Scientist: The target is the core domain of the adaptor protein ClpS, from a marine metagenome, and the site lies on its helices. The binder is a 63-residue helical miniprotein.

Target: MEIVIETPQIQDPKRHVKVRPKIKKPNLFAVILVNDNFTTMEFVIYILKTIFEKSDEEAMAIMLNVHQKGKGTAGVYPFQIAEQKAYETKMAAQANEYPLQVELDEIDT

Starting binder: SSSDKEKEENRERIVYLIEFVKELKERMKNNGGDSEENERLESLIIIAIKMIIKLIKKIEEEQ

Backbone model:
Amino acid sequence: MEIVIETPQIQDPKRHVKVRPKIKKPNLFAVILVNDNFTTMEFVIYILKTIFEKSDEEAMAIMLNVHQKGKGTAGVYPFQIAEQKAYETKMAAQANEYPLQVELDEIDT
Amino acid sequence: SSSDKEKEENRERIVYLIEFVKELKERMKNNGGDSEENERLESLIIIAIKMIIKLIKKIEEEQ
Repeated sequence: MEIVIETPQIQDPKRHVKVRPKIKKPNLFAVILVNDNFTTMEFVIYILKTIFEKSDEEAMAIMLNVHQKGKGTAGVYPFQIAEQKAYETKMAAQANEYPLQVELDEIDT
Repeated sequence: SSSDKEKEENRERIVYLIEFVKELKERMKNNGGDSEENERLESLIIIAIKMIIKLIKKIEEEQ
């Protein structure tokens, strides 16, 4: 007499992936660095060059926006990538004991 | 006018960049002669100075 083993309930991820809602372009998100009185300008440039792959000139210009306007856009990406880069930025700031804040703003078309 | 606002914003950027250059020079002074760090800091100083020059030219061209 063999006992039937219950199979665990498994959702079929391929069926979920194949759903085609009405065409909806991927929303883009801006990763925003927020000014504070403790995070150094050099650290902001380091983040922009390493995590956001900005050139020296681009990083300098964005850093100036952070200081002068209170916020600067580090880059624009689909949500998953924007969230990953925001997380990496928060982790790098925490590791260096900086209170740098990061926001995600959805870009409307 | 909005042109005057842009000139003032660019002047503020020059001040920030000068302050940034001063910070980098102070770090070079205090890091015990770390040549790899100093090469990196010097590169940033050069870029900041180039941007200061561009901003000065922009202010002069805008009247």

Colleague: At that site, the target's nonpolar M41, I45, M60, A61 and L64 lie among acidic E42, D56 and E57 and polar N65, H67, Q68 and K69. All structures and binding effects here are computed rather than measured, and may be mistaken.

Scientist: The binder's R13 touches the target's L64 and hydrogen-bonds to N65 and Q68, near like-charged K69. Its R27 forms a salt bridge with E42. Is R13V/R27Y less sticky?

Colleague: Yes, far less, by prediction, with no reliable pose. Losing either arginine's polar contacts could be responsible.

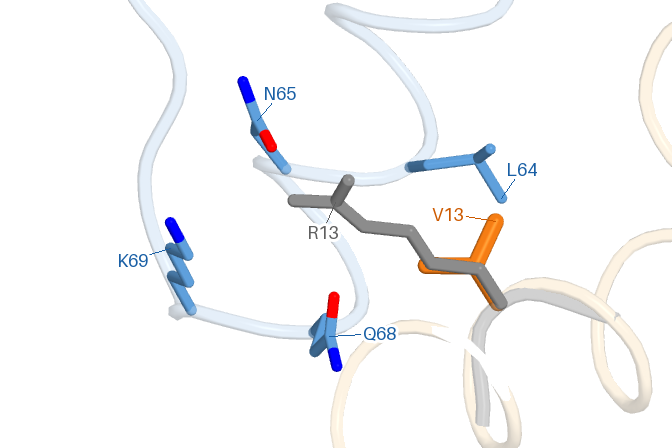
R13V overlaid on the starting pose near L64, N65, Q68 and K69, with the old side chain gray, the new orange and target residues blue. Only one of the repeated predictions is pictured each time, with dashes for its possible hydrogen bonds; only those that persist from model to model count as bonds in the text.

Scientist: The binder's L41 grazes the target's E42. Does binding drop with L41V?

Colleague: No, predicted binding holds about steady. Valine also just brushes E42, so the position probably contributes little. Leucine stays.

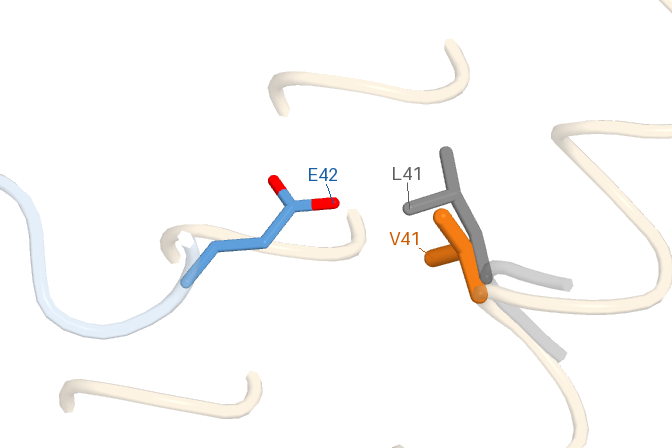
L41V beside the target's E42.

Scientist: L41D/A48K changes that leucine along with A48, which rests on the target's M60. What follows?

Colleague: Greatly reduced predicted binding, and no dependable placement. Aspartate might repel E42, or lysine might crowd M60; this mutant cannot separate the two.

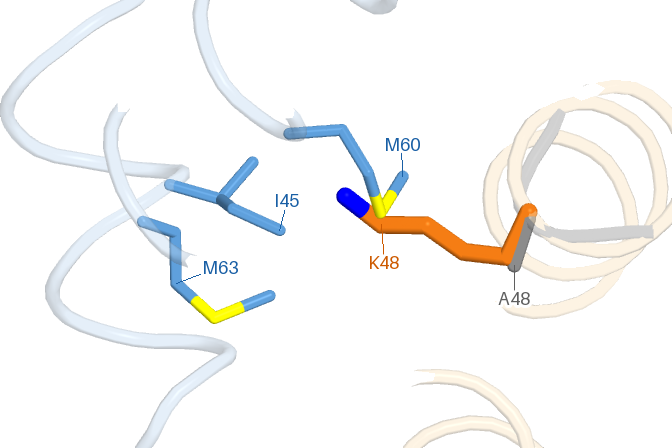
A48K overlaid on the starting pose near the target's I45, M60 and M63.

Scientist: Does R13H, replacing only the arginine that meets L64, N65 and Q68, lessen stickiness?

Colleague: Yes, in the prediction, and the pose becomes uncertain. Histidine may lack the reach or the positive charge.

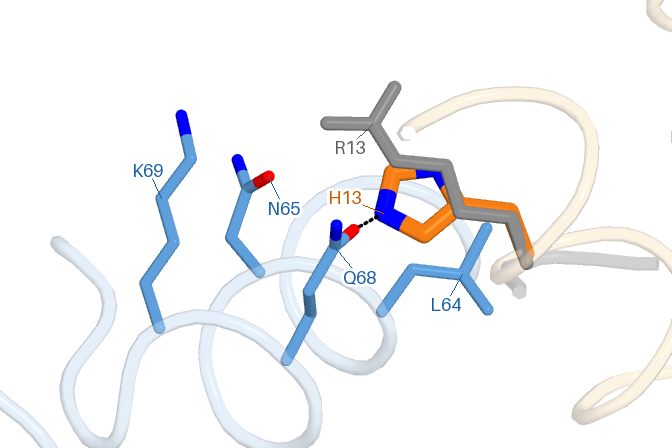
R13H with the target's L64, N65, Q68 and K69.

Scientist: On helix 1, L24 lies against the target's E42. Does binding fall with L24K?

Colleague: Yes, predicted binding falls sharply, leaving no trustworthy pose. Lysine beside glutamate sounds attractive, so the contact doesn't explain this. Perhaps leucine supports the binder's own packing.

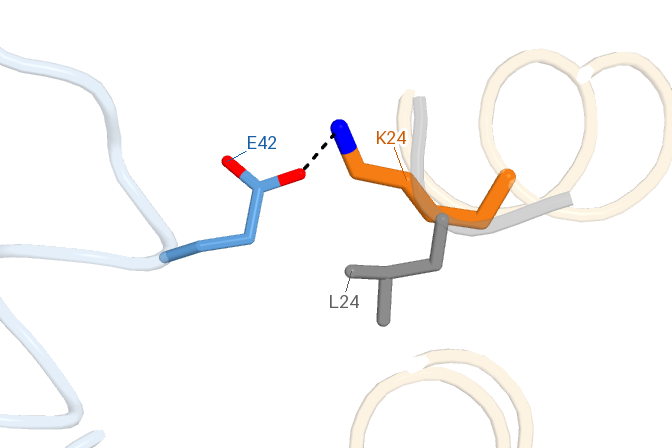
L24K beside the target's E42.

Scientist: What is the consequence of A48L, at the helix 2 alanine touching M60?

Colleague: Much weaker predicted binding, without a settled pose. The helix probably approaches M60 too closely for a larger side chain, even a nonpolar one.

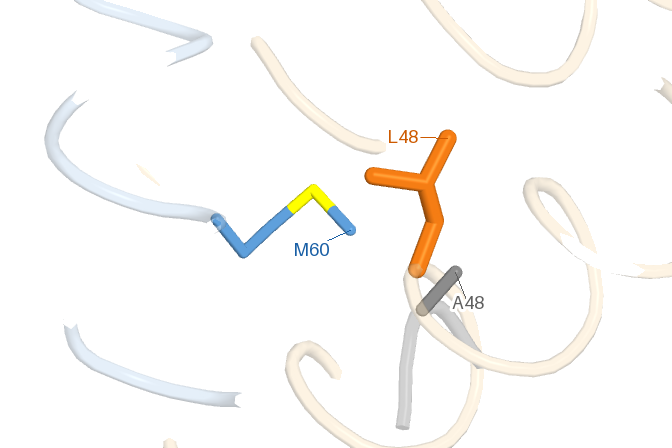
A48L beside the target's M60.

Scientist: The binder's E9 contacts the target's Q68, including a backbone hydrogen bond. Is E9R less sticky?

Colleague: Yes, it is predicted to be, and its placement is doubtful. Reversing the charge may be unfavorable near the target's K69.

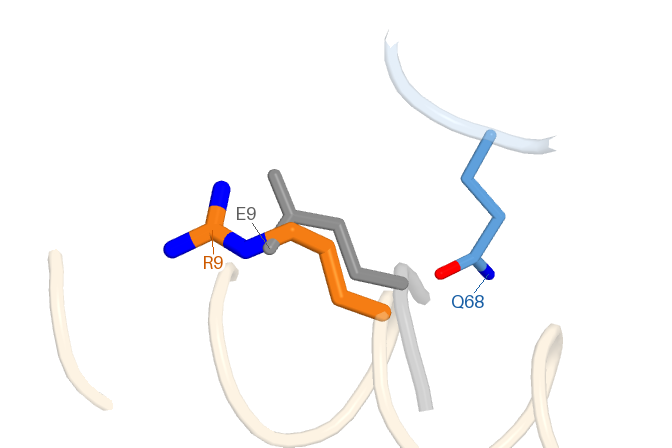
E9R beside the target's Q68.

Scientist: L17 sits against the target's M60 and L64. Judge L17F: does binding drop?

Colleague: Yes, steeply in the prediction, with no convincing pose. The rigid ring likely overfills the space, so the starting sequence remains the working design.

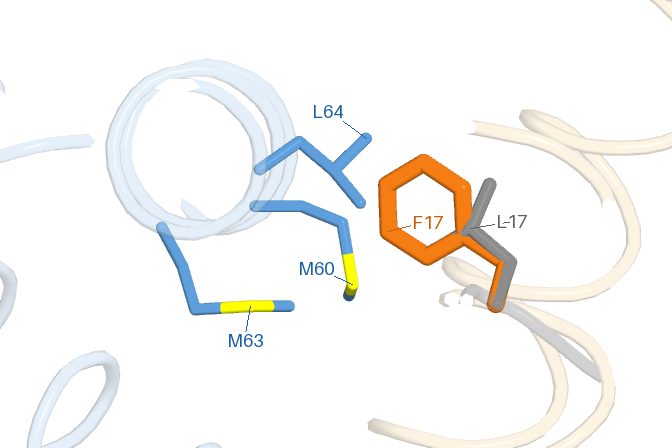
L17F overlaid on the starting pose near the target's M60, M63 and L64.

Scientist: E12 hydrogen-bonds to the target's Q68, while E62 has no lasting target contact. What does E12Q/E62L do?

Colleague: It enhances predicted binding and becomes the working design. Q12 keeps the hydrogen bond and L62 makes no steady contact, so contacts don't explain the gain. Each mutation removes a negative charge, which might suit this partly acidic site, but neither can be credited alone.

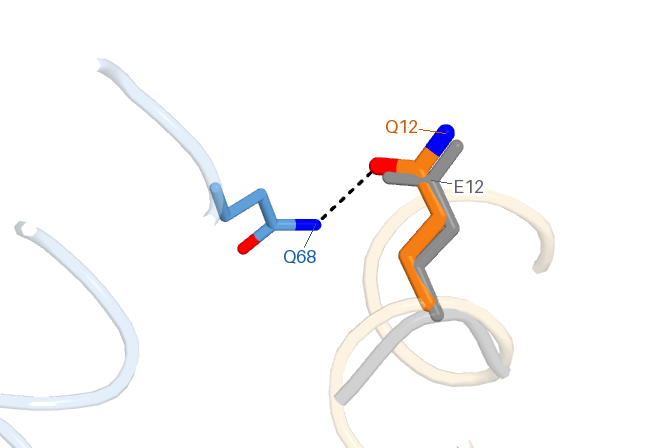
E12Q beside the target's Q68.

Scientist: In that design, F20 nestles among the target's M41, E42, I45, M60 and M63. Is F20Y less sticky?

Colleague: Yes, predicted to be far less, with no credible pose. The added hydroxyl probably costs too much to bury in this largely nonpolar pocket.

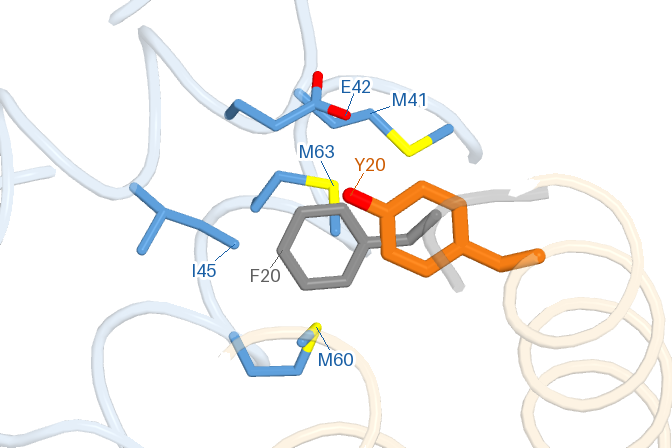
F20Y among the target's M41, E42, I45, M60 and M63.

Scientist: The binder's L44 leans on M60. Does L44M lower binding?

Colleague: No, predicted binding barely moves. Methionine only skims I45 and M60, and the binder's M51 loses contact with E57. The position seems to tolerate a similar nonpolar chain, but leucine stays.

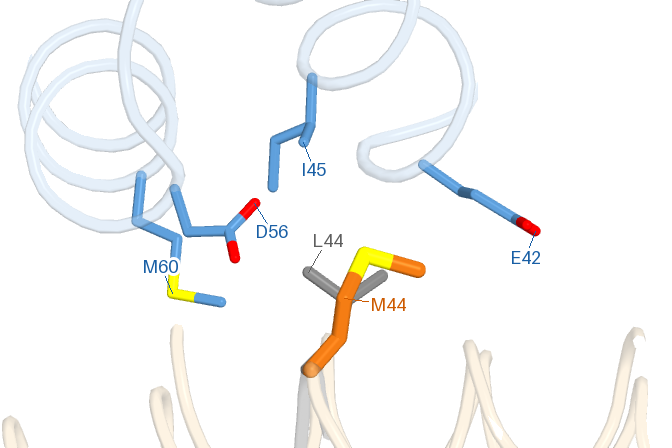
L44M near the target's E42, I45, D56 and M60.

Scientist: Y16 lies along the target's L64, H67 and Q68. What comes of Y16M?

Colleague: Stronger predicted binding, so it is carried forward. Methionine touches the same residues; its flexible nonpolar chain may simply fit them better than the ring.

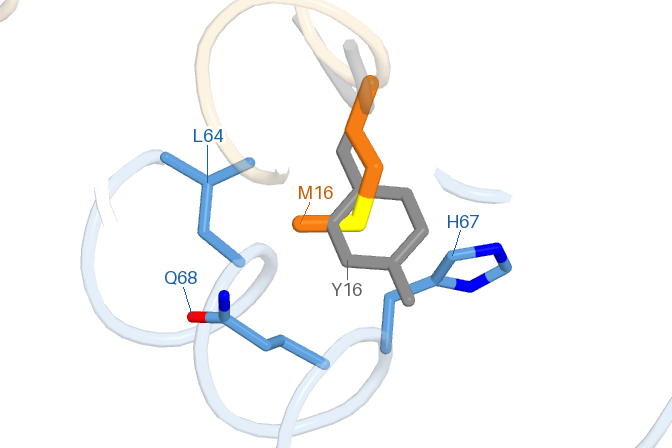
Y16M with the target's L64, H67 and Q68.

Scientist: On helix 2, I47 meets the target's D56, E57 and M60. Does I47T reduce stickiness?

Colleague: No, it is predicted to be stickier, and joins the working design. The partners are unchanged, but a smaller, polar side chain plausibly suits the acidic neighbors while retaining a methyl group for packing.

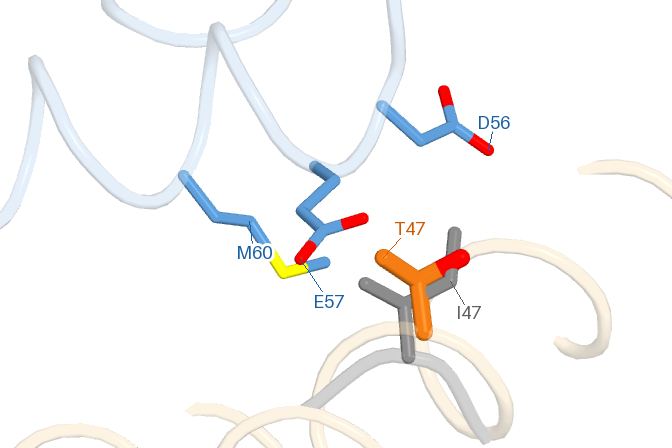
I47T with the target's D56, E57 and M60.

Scientist: R13 still touches L64 and hydrogen-bonds to N65 and Q68. Does binding decline with R13K?

Colleague: No, it holds roughly level in the prediction. Lysine loses those hydrogen bonds but lies against L64 and Q68, and the binder's E9 gains packing against Q68. Given the histidine result, length or charge seems more important than those bonds. Arginine stays.

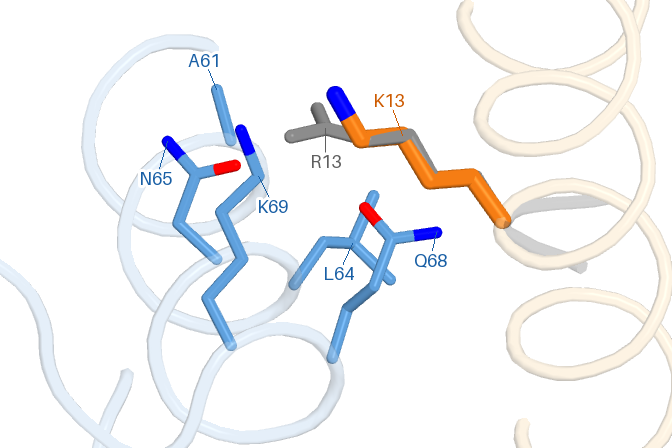
R13K near the target's A61, L64, N65, Q68 and K69.

Scientist: The binder's K29 has no persistent target contact. What is the effect of K29A?

Colleague: Essentially unaltered predicted binding. Alanine makes no steady contact either, which probably explains it, and the mutation is not kept.

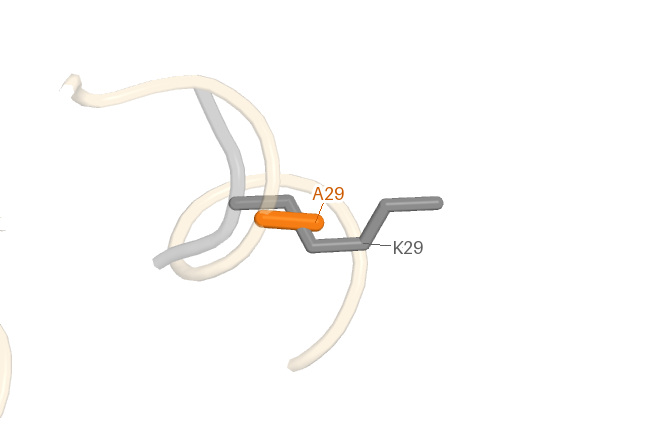
K29A, with no target residue close enough to draw.

Scientist: M16 now rests on the target's M41, L64 and Q68. Is M16S less sticky?

Colleague: Yes, according to the prediction. Serine hydrogen-bonds to Q68 but gives up the packing. The binder's E9 and R13 lose their hydrogen bonds to Q68, Q12 switches to a backbone one, and F20 gains contact with M63. These gains apparently cannot replace a long nonpolar chain, so methionine stays.

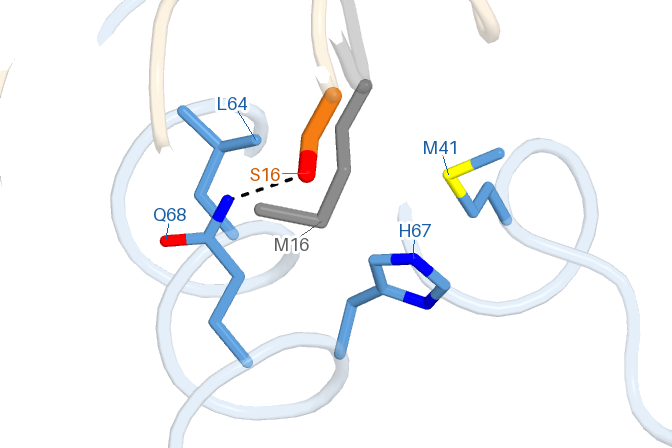
M16S near the target's M41, L64, H67 and Q68.

Scientist: S2, at the binder's amino end, makes no stable target contact. Does S2E weaken binding?

Colleague: No, predicted binding is about the same. Glutamate also finds no steady partner, presumably being too distant, and is not adopted.

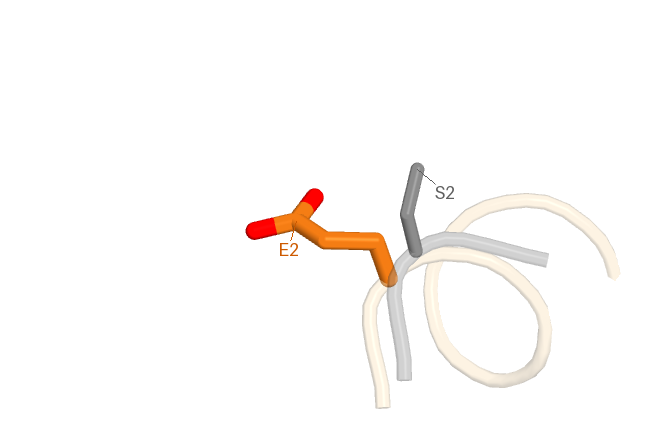
S2E, with no target residue close enough to draw.

Scientist: Which design is best overall?

Colleague: The one carrying E12Q/Y16M/I47T/E62L, with far better predicted binding than the start and a confidently modelled interface: SSSDKEKEENRQRIVMLIEFVKELKERMKNNGGDSEENERLESLIITAIKMIIKLIKKIEELQ

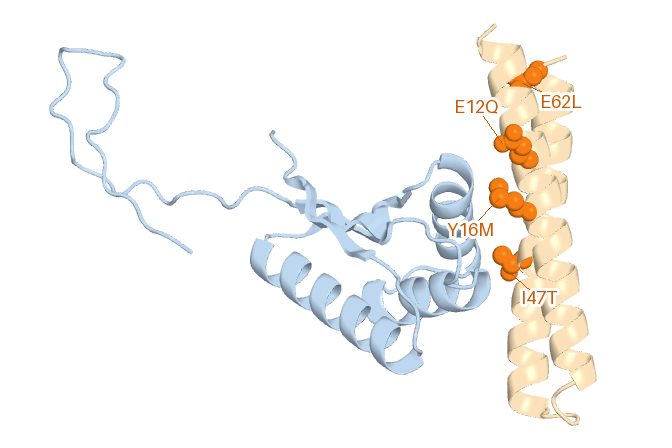
The final complex, with the target pale blue, the binder pale orange and the changed side chains as orange spheres.

Scientist: What does this target want from a binder?

Colleague: The predictions favor a closely fitted nonpolar center. The binder's F20 covers the target's M41, I45 and M60, L17 meets M60 and L64, and little A48 sits against M60, with M51 alongside. Methionine at 16 does better than tyrosine or serine.

Around that center, they favor polar side chains: threonine at 47 by the target's D56 and E57, long, positive arginine or lysine at 13, and glutamate at 9, which pairs with K69 in the final model. There, the binder's Q12 hydrogen-bonds to Q68 and S43 to D56, while R27 and R40 form salt bridges with E42, and K54 with E57, though these contacts are not tested individually.

The predictions argue against extra bulk at 17 or 48, a hydroxyl on the ring at 20, histidine at 13, and positive charge at 9 or 24.